The target is the gamma subunit of sarcosine oxidase from Paracoccus, or possibly one domain of it.

Target sequence: MAEALATVSRVDGIGMISLRADPEQAGPVLSDVMGFAAPEARQITGSGDRRIGWMSPDEFLCLMPRGEVAQVLQALEQGLSQQHALAVDMSDARVIYDVTGPNADDVLAKLSPANLGALGPHELRRSRAAQTAAAFWRIDGGFRIIGFRSSADYLGLLLKNAALPGSYLAPR

The site combines helices and loops. A stretch from K110 through L111 and P113 offers nonpolar surface, helical residues Y154 to A162 lie nearby, and a loop carrying R125, R126 and R128 joins R42 in supplying positive charge.

The starting design is a 75-residue minibinder: MKYIAYIDKDEVNVEPYKYYYLSDLDDVILILTEEEFKELIKKLDAKVVPNENPLAGFDYIAYIPGGGPILVEVV

Backbone model:
């Protein structure tokens, strides 16, 4: 009986705020509100249950326990009131999966063109899983993947199918 | 026959090909003839295998030594 390459788990209870702003001007406010340094390009920073991911030259993704979203959003709006910035609660528009296990890289490599072997411990990639846009970064023992809520069942089935044994090429 | 190839932009010089960006970060979509696909695979020393995931919509995955894979749809 062959073992799956990795465990695929849906993660609930995470709040998500998209912040569109000039990172040089907004970064200090974001760091104050979130409690740790905002990331540089293509990085993700964090402390405890909170993370900030760099999504693009003008977008950060802020992650926190869902119950904290309202207070964090209010604090961001207040601290950014003098800037051209837009913070939006997107928690209900996204889904999160974790892919964990010793062969987690092989799972995502079947679905994404990203070079996962070169992905550093604090790097975030904005790429794809099959035909759907996806962002992902390393966690202990694998990857955390964020996708669109409208594709949540599709993304979950894609990941679970890719985790089936016997279809990876190793070593690379 | 046309090959649609999804490849990390760091793996390829896109200028010889018809290409599109759907994301501003990591990958590019190449629209290739069969001859262009074979040339690209040879240039990258990639190993082409069938995709066994019926949900993914790709026909092949091409593994680049030391790089990210190419996801391939034949149309």

Binder D26 and D27 start out paired with target arginines, while binder L55, F58, I61, P69 and L71 cover nonpolar surface. Apart from R42, every target residue discussed is numbered above 100, and all mutations are in the binder. All structures and binding effects here are computed predictions, and none has been measured. Each round is compared with the working design, the best found up to that point.

Round 1 tries P69I, which is predicted to be harmless. The loop proline lies against target A109, S112 and P113. Isoleucine touches K110 and S112 instead, and the backbone hydrogen-bonds to that of P113, while binder L71 loses contact with L111. The gains and losses seem to cancel, and proline stays.

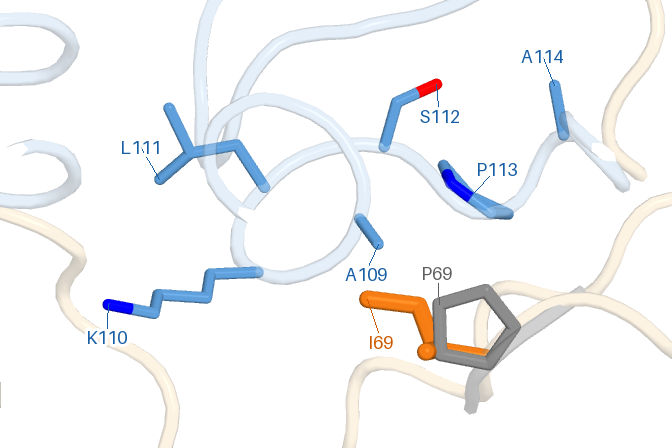
P69I near target A109 to A114, with the old side chain gray, the new one orange and target residues blue, as in all close-ups. These views use one predicted model apiece and draw its polar contacts as dashes; only those that persist from model to model count as bonds in the text.

Round 2 combines I7F, L22Q and F58V, and predicted affinity falls sharply. No reliable binding arrangement emerges. Before mutation, I7 only grazes target P113, L22 grazes R128, and F58 rests on A130. Shrinking F58 could uncover that surface, and the other changes could disturb the binder's fold, but their effects cannot be separated.

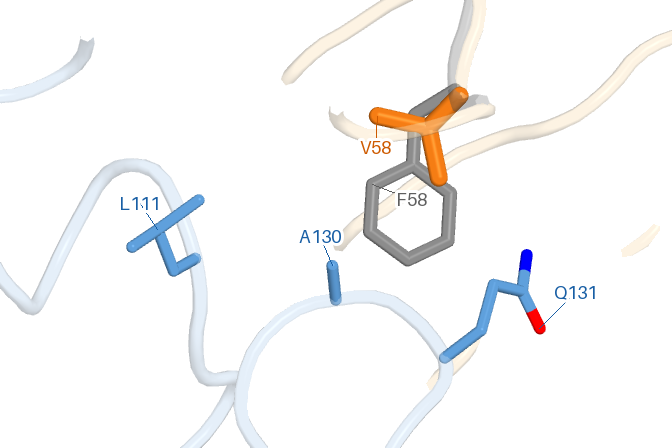
F58V, overlaid on the earlier design's pose, with target L111, A130 and Q131.

In round 3, L55I with F58W is predicted to be harmful. Tryptophan keeps the contact with target A130. Isoleucine keeps L157 and adds L158 and N161, but the backbone hydrogen bond to Y154 disappears. A branched or enlarged side chain may sit awkwardly in this binder loop despite touching more of the target. Neither mutation is kept.

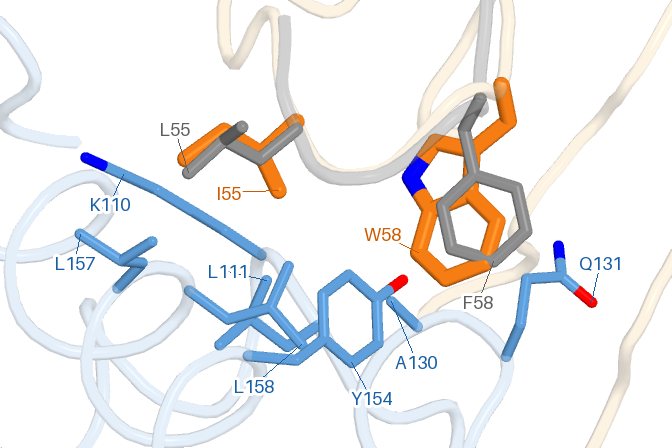
F58W and L55I with target A130, Y154, L157 and L158.

Round 4 pairs D24M with L55I, and predicted affinity drops steeply. The variant has no dependable placement on the target. D24 only brushes target R126, but replacing it removes a negative charge near the arginines and may reshape its loop. Since L55I still allowed a modelled complex in round 3, suspicion falls on D24M or the combination.

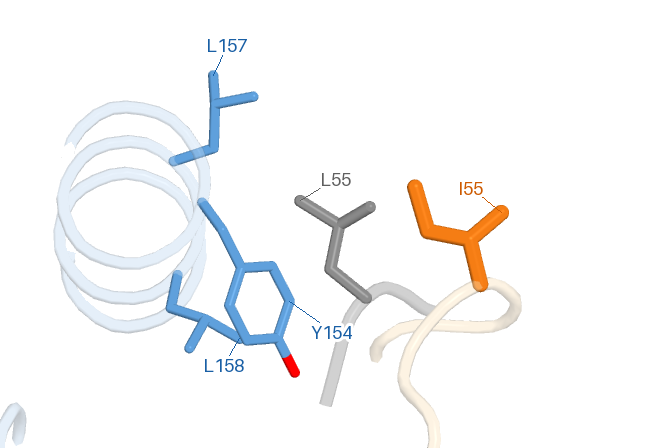
L55I, overlaid on the earlier design's pose, with target Y154, L157 and L158.

A56P, in round 5, leaves predicted affinity about level. The loop alanine skims target A130, Q131, Y154 and L158, whereas proline settles against L111. Next door, binder L55 gains contact with L158 and loses its backbone hydrogen bond to Y154, so that bond alone seems dispensable. Alanine is retained.

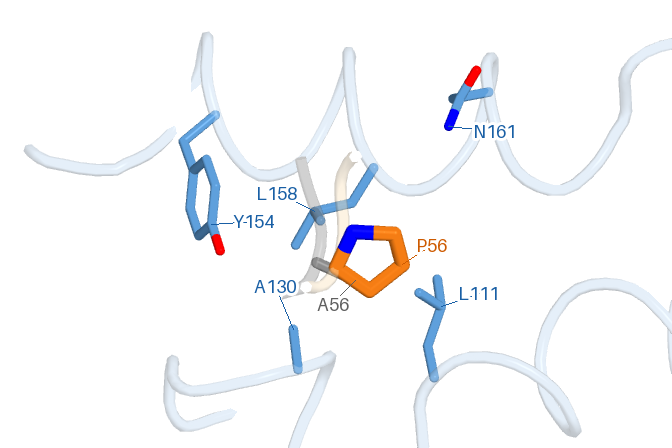
A56P with target L111, A130, Y154 and L158.

Round 6 makes N53I, and predicted affinity rises. The loop asparagine hydrogen-bonds to target N161, while isoleucine gives up that bond and nestles against K110 and A162. Lysine has a long hydrocarbon stem, which together with alanine's methyl group makes a good nonpolar partner. Burying this surface probably outweighs a hydrogen bond that water could also supply. Elsewhere, binder D10 forms a salt bridge with R42 and binder L25 reaches R128. N53I enters the working design.

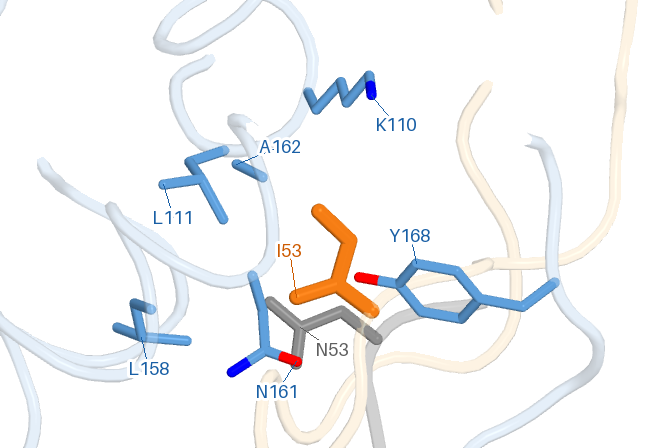
N53I with target K110, L111, N161 and A162.

L25I is predicted to be harmless in round 7. Leucine in this loop spans target R126, S127, R128 and A133, whereas isoleucine reaches only R126 and S127. Binder Y63 meanwhile picks up P171. A similar nonpolar side chain appears adequate here, but with no gain, leucine stays.

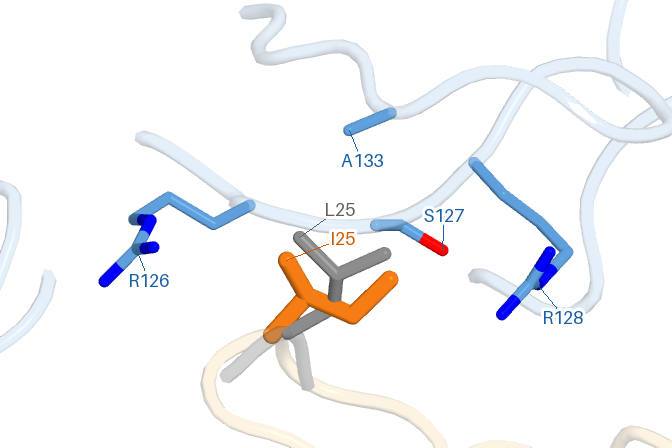
L25I with target R126, S127, R128 and A133.

Round 8 tests L71M, with little change in predicted affinity. From its strand, leucine covers target L111, S112 and P113. Methionine keeps these and extends to K110, though its greater flexibility may offset the extra contact. L71 remains.

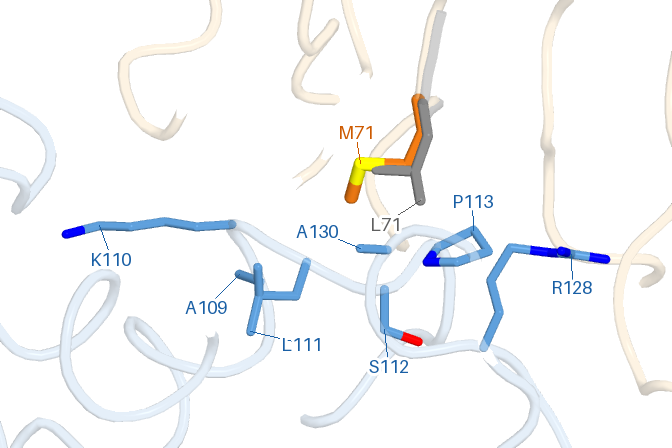
L71M with target K110, L111, S112 and P113.

Round 9 brings Y6F and L25D, a pair predicted to be very harmful. No convincing complex forms. Phenylalanine removes the hydroxyl from a strand tyrosine that leans on target R128. Aspartate at 25 might seem suited to the arginines, but leucine there supplies nonpolar contact from R126 to A133, and burying a charge is costly. That is a plausible cause, although Y6F may contribute.

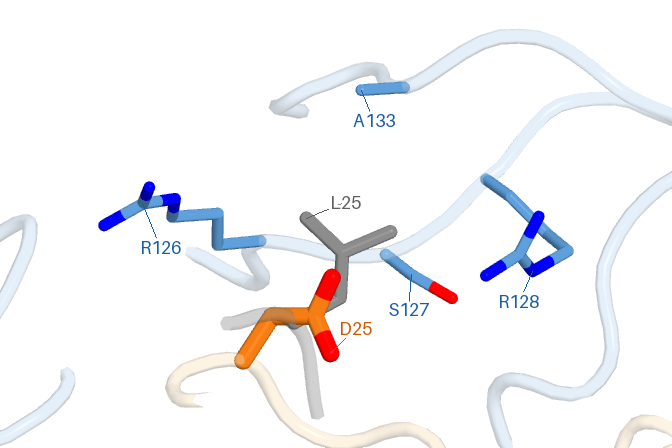
L25D, overlaid on the earlier design's pose, with target R126, S127, R128 and A133.

With A56I in round 10, predicted affinity falls. Isoleucine replaces alanine's light touches with firmer contact on target L111 and A130, so the contacts alone do not explain the loss. Since compact proline was tolerated earlier, a bulkier, branched side chain may crowd this loop. The mutation is dropped.

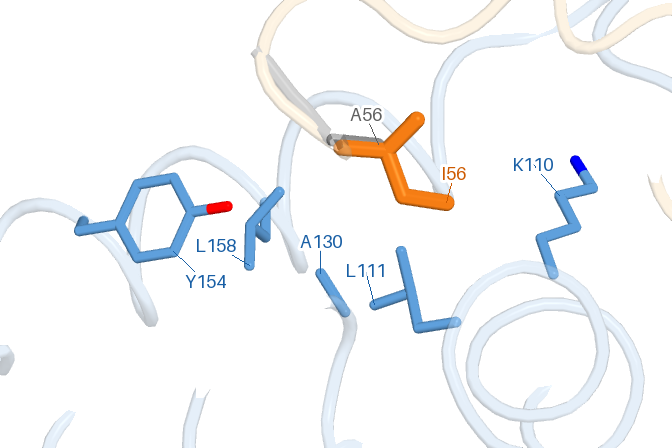
A56I with target L111, A130, Y154 and L158.

Round 11 introduces S23N, which is predicted to be harmless. The loop serine has no lasting contact with the target, and asparagine merely grazes R128. This small polar exchange seems too peripheral to matter and is not adopted.

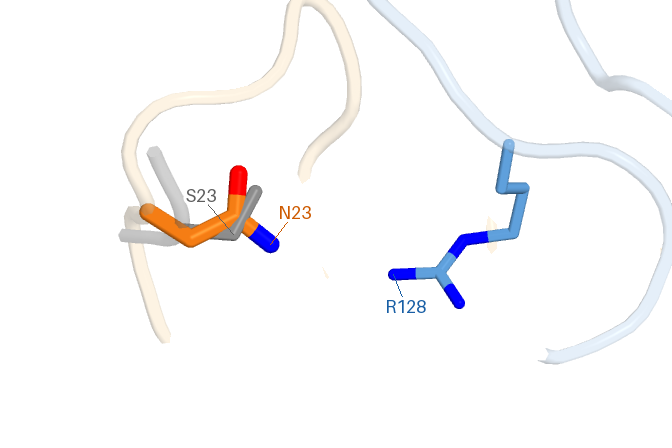
S23N with target R128.

K9A, in round 12, makes no real difference to predicted affinity. The loop lysine just reaches target R42, and alanine has no stable contact. Removing a positive charge near an arginine could ease repulsion, but the two may be too loosely associated for it to count. New contacts from binder V49 to Y168 and binder Y63 to A170 bring no net gain, and K9 stays.

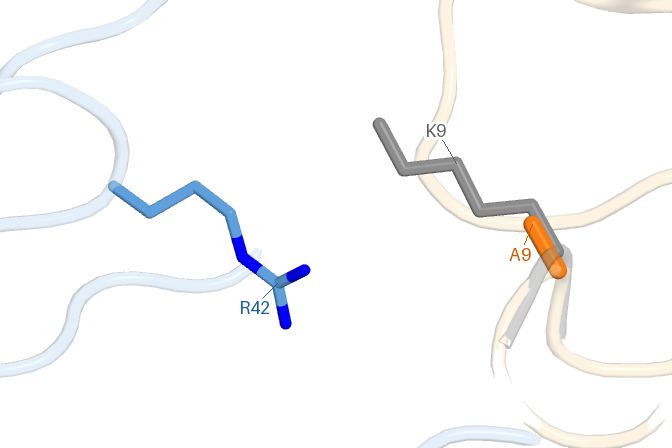
K9A with target R42.

Round 13 combines Y21L, K47V and I64V, and the set is predicted to be helpful. None of these positions holds a contact with the target before or after: 21 and 47 lie in strands, and 64 in a loop. Elsewhere, binder D8 and E11 gain hydrogen bonds to target N115, and binder D27 loses touch with P113. The benefit may come indirectly through the binder's shape, and no single mutation can be credited. All three are carried forward.

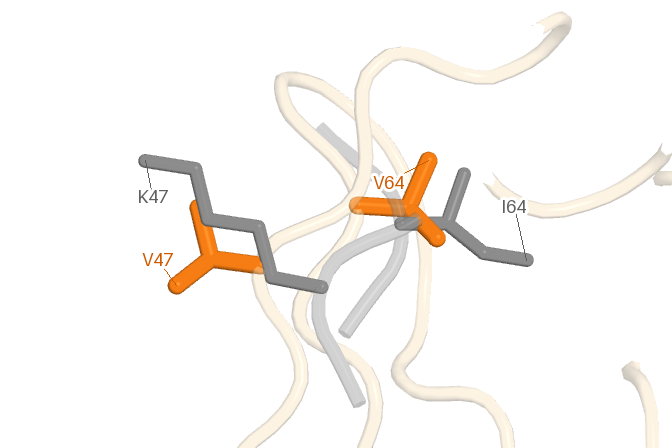
K47V and I64V, with no target residue close enough to be drawn.

Predicted affinity rises with P16K and E73R in round 14. Loop position 16 stays clear of the target, and strand position 73 gives up a faint touch on Q131. Binder D27 regains P113 and binder I53 trades N161 for L111, while D8 loses its bond to N115. Better seating of I53 might help, but the mutated residues' own contacts offer no explanation. Both join the working design.

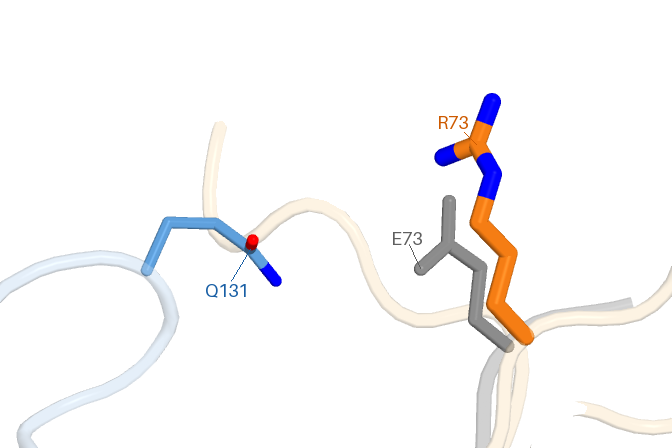
E73R with target Q131.

Round 15 tries Y6H and V47I, which together are predicted to be harmless. Histidine preserves tyrosine's contact with target R128 and adds a hydrogen bond, while position 47 remains off the interface. Binder K9 now lies close to R42, and repulsion between them may offset the new bond. The working design is unchanged.

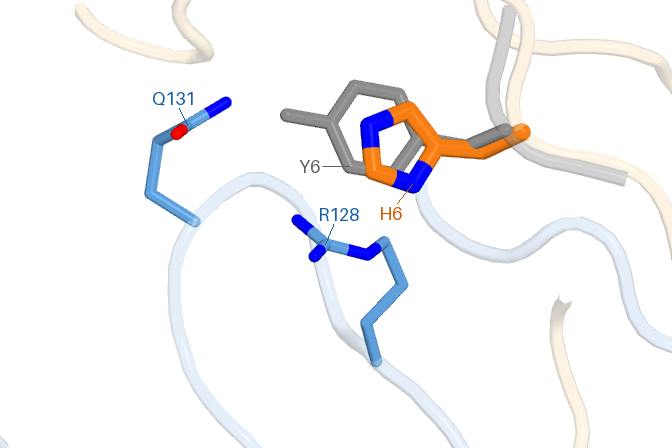
Y6H with target R128 and Q131.

In round 16, Y6P, L25H and L71I send predicted affinity far down. The binder can no longer be placed with confidence. All three original residues touch the target: Y6 at R128, L25 along the arginine loop, and L71 at L111 to P113. Proline can disrupt a strand, and histidine puts a polar ring into a nonpolar contact, but blame cannot be assigned.

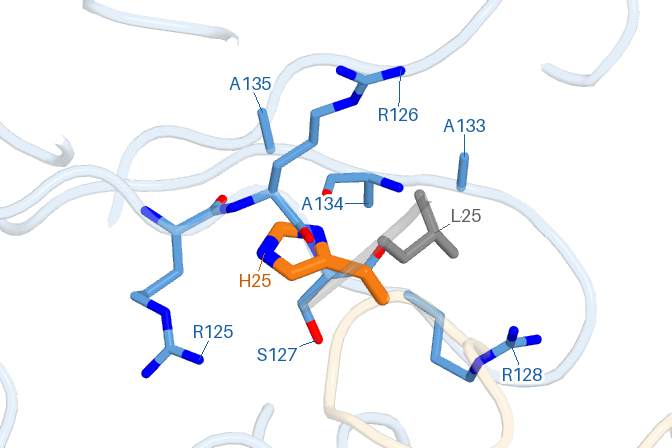
L25H, overlaid on the earlier design's pose, with target R126, S127, R128 and A133.

E11D with D26L, in round 17, is predicted to be harmful. Shortening E11 costs its hydrogen bond to target N115. D26 by now has a salt bridge to R125 and hydrogen bonds to the backbone of R126. Leucine loses these, making only contact with R42 and R125 and a backbone hydrogen bond to R125, and binder D10 loses its own salt bridge to R125. The thinner polar network probably explains the decline, though either mutation could contribute. Neither is kept.

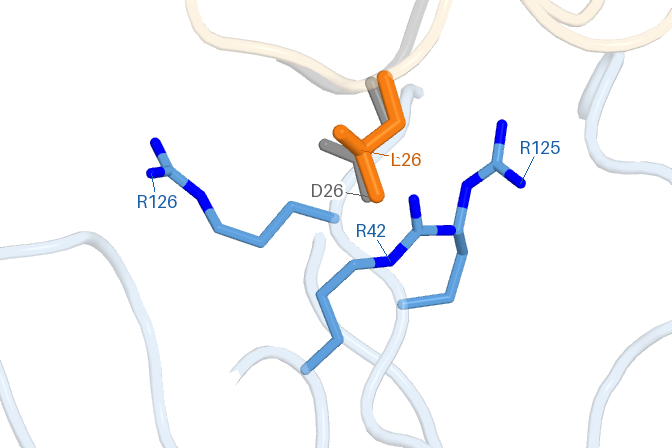
D26L with target R42, R125 and R126.

Round 18 joins D24E and L25I, and predicted affinity falls. Glutamate, like aspartate, only brushes target R126, and isoleucine again misses R128 and A133. Binder D26 loses a hydrogen bond to the backbone of R126, and binder L71 slips off P113. L25I alone was harmless on an earlier working design, so the longer acid or the pairing may displace the loop. Both are discarded.

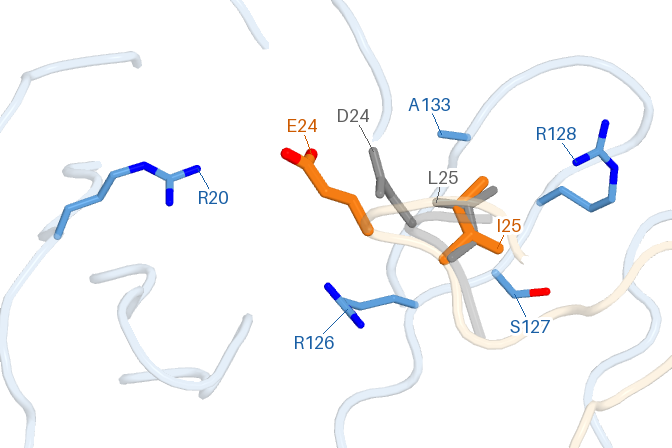
L25I and D24E with target R126, S127, R128 and A133.

The best design overall is the one from round 14, carrying P16K, Y21L, K47V, N53I, I64V and E73R. Its predicted affinity is far above the start's, and its interface is modelled with confidence.

Final sequence: MKYIAYIDKDEVNVEKYKYYLLSDLDDVILILTEEEFKELIKKLDAVVVPNEIPLAGFDYIAYVPGGGPILVRVV

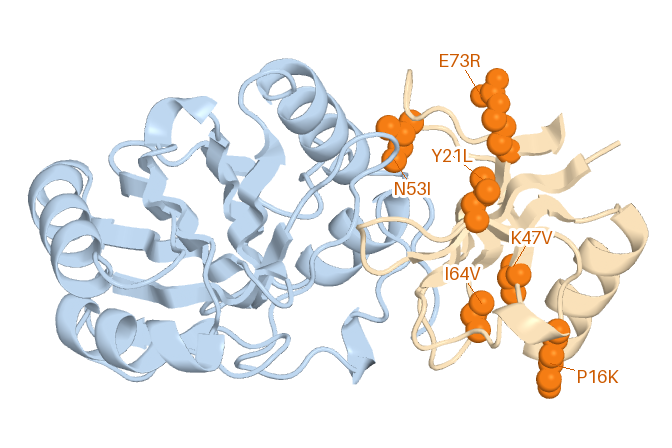
The final complex, with the target pale blue, the binder pale orange and side chains that differ from the start as orange spheres.

The predictions favor a binder that meets this target's arginines with acids and covers the neighbouring surface with well-fitted nonpolar groups. Binder D8, D10, D26 and D27 form salt bridges across target R42, R125 and R128, and binder E11 reaches N115. Within that charged region, position 25 appears to need an aliphatic side chain and position 6 a ring against R128. The clearest single gain is isoleucine at 53, against target K110, L111 and A162. Binder F58 on A130, I61 on K110, and P69 and L71 around P113 extend the nonpolar surface, with isoleucine tolerated at 69 and methionine at 71. Position 56 is best kept compact.

The predictions argue against bulk at 56 and, less firmly because the mutations came in groups, against polar residues at 25, proline at 6, shortening E11, or replacing D24, D26, L55 or F58. Extra contacts alone do not ensure a predicted gain, and positions away from the interface can improve a design too.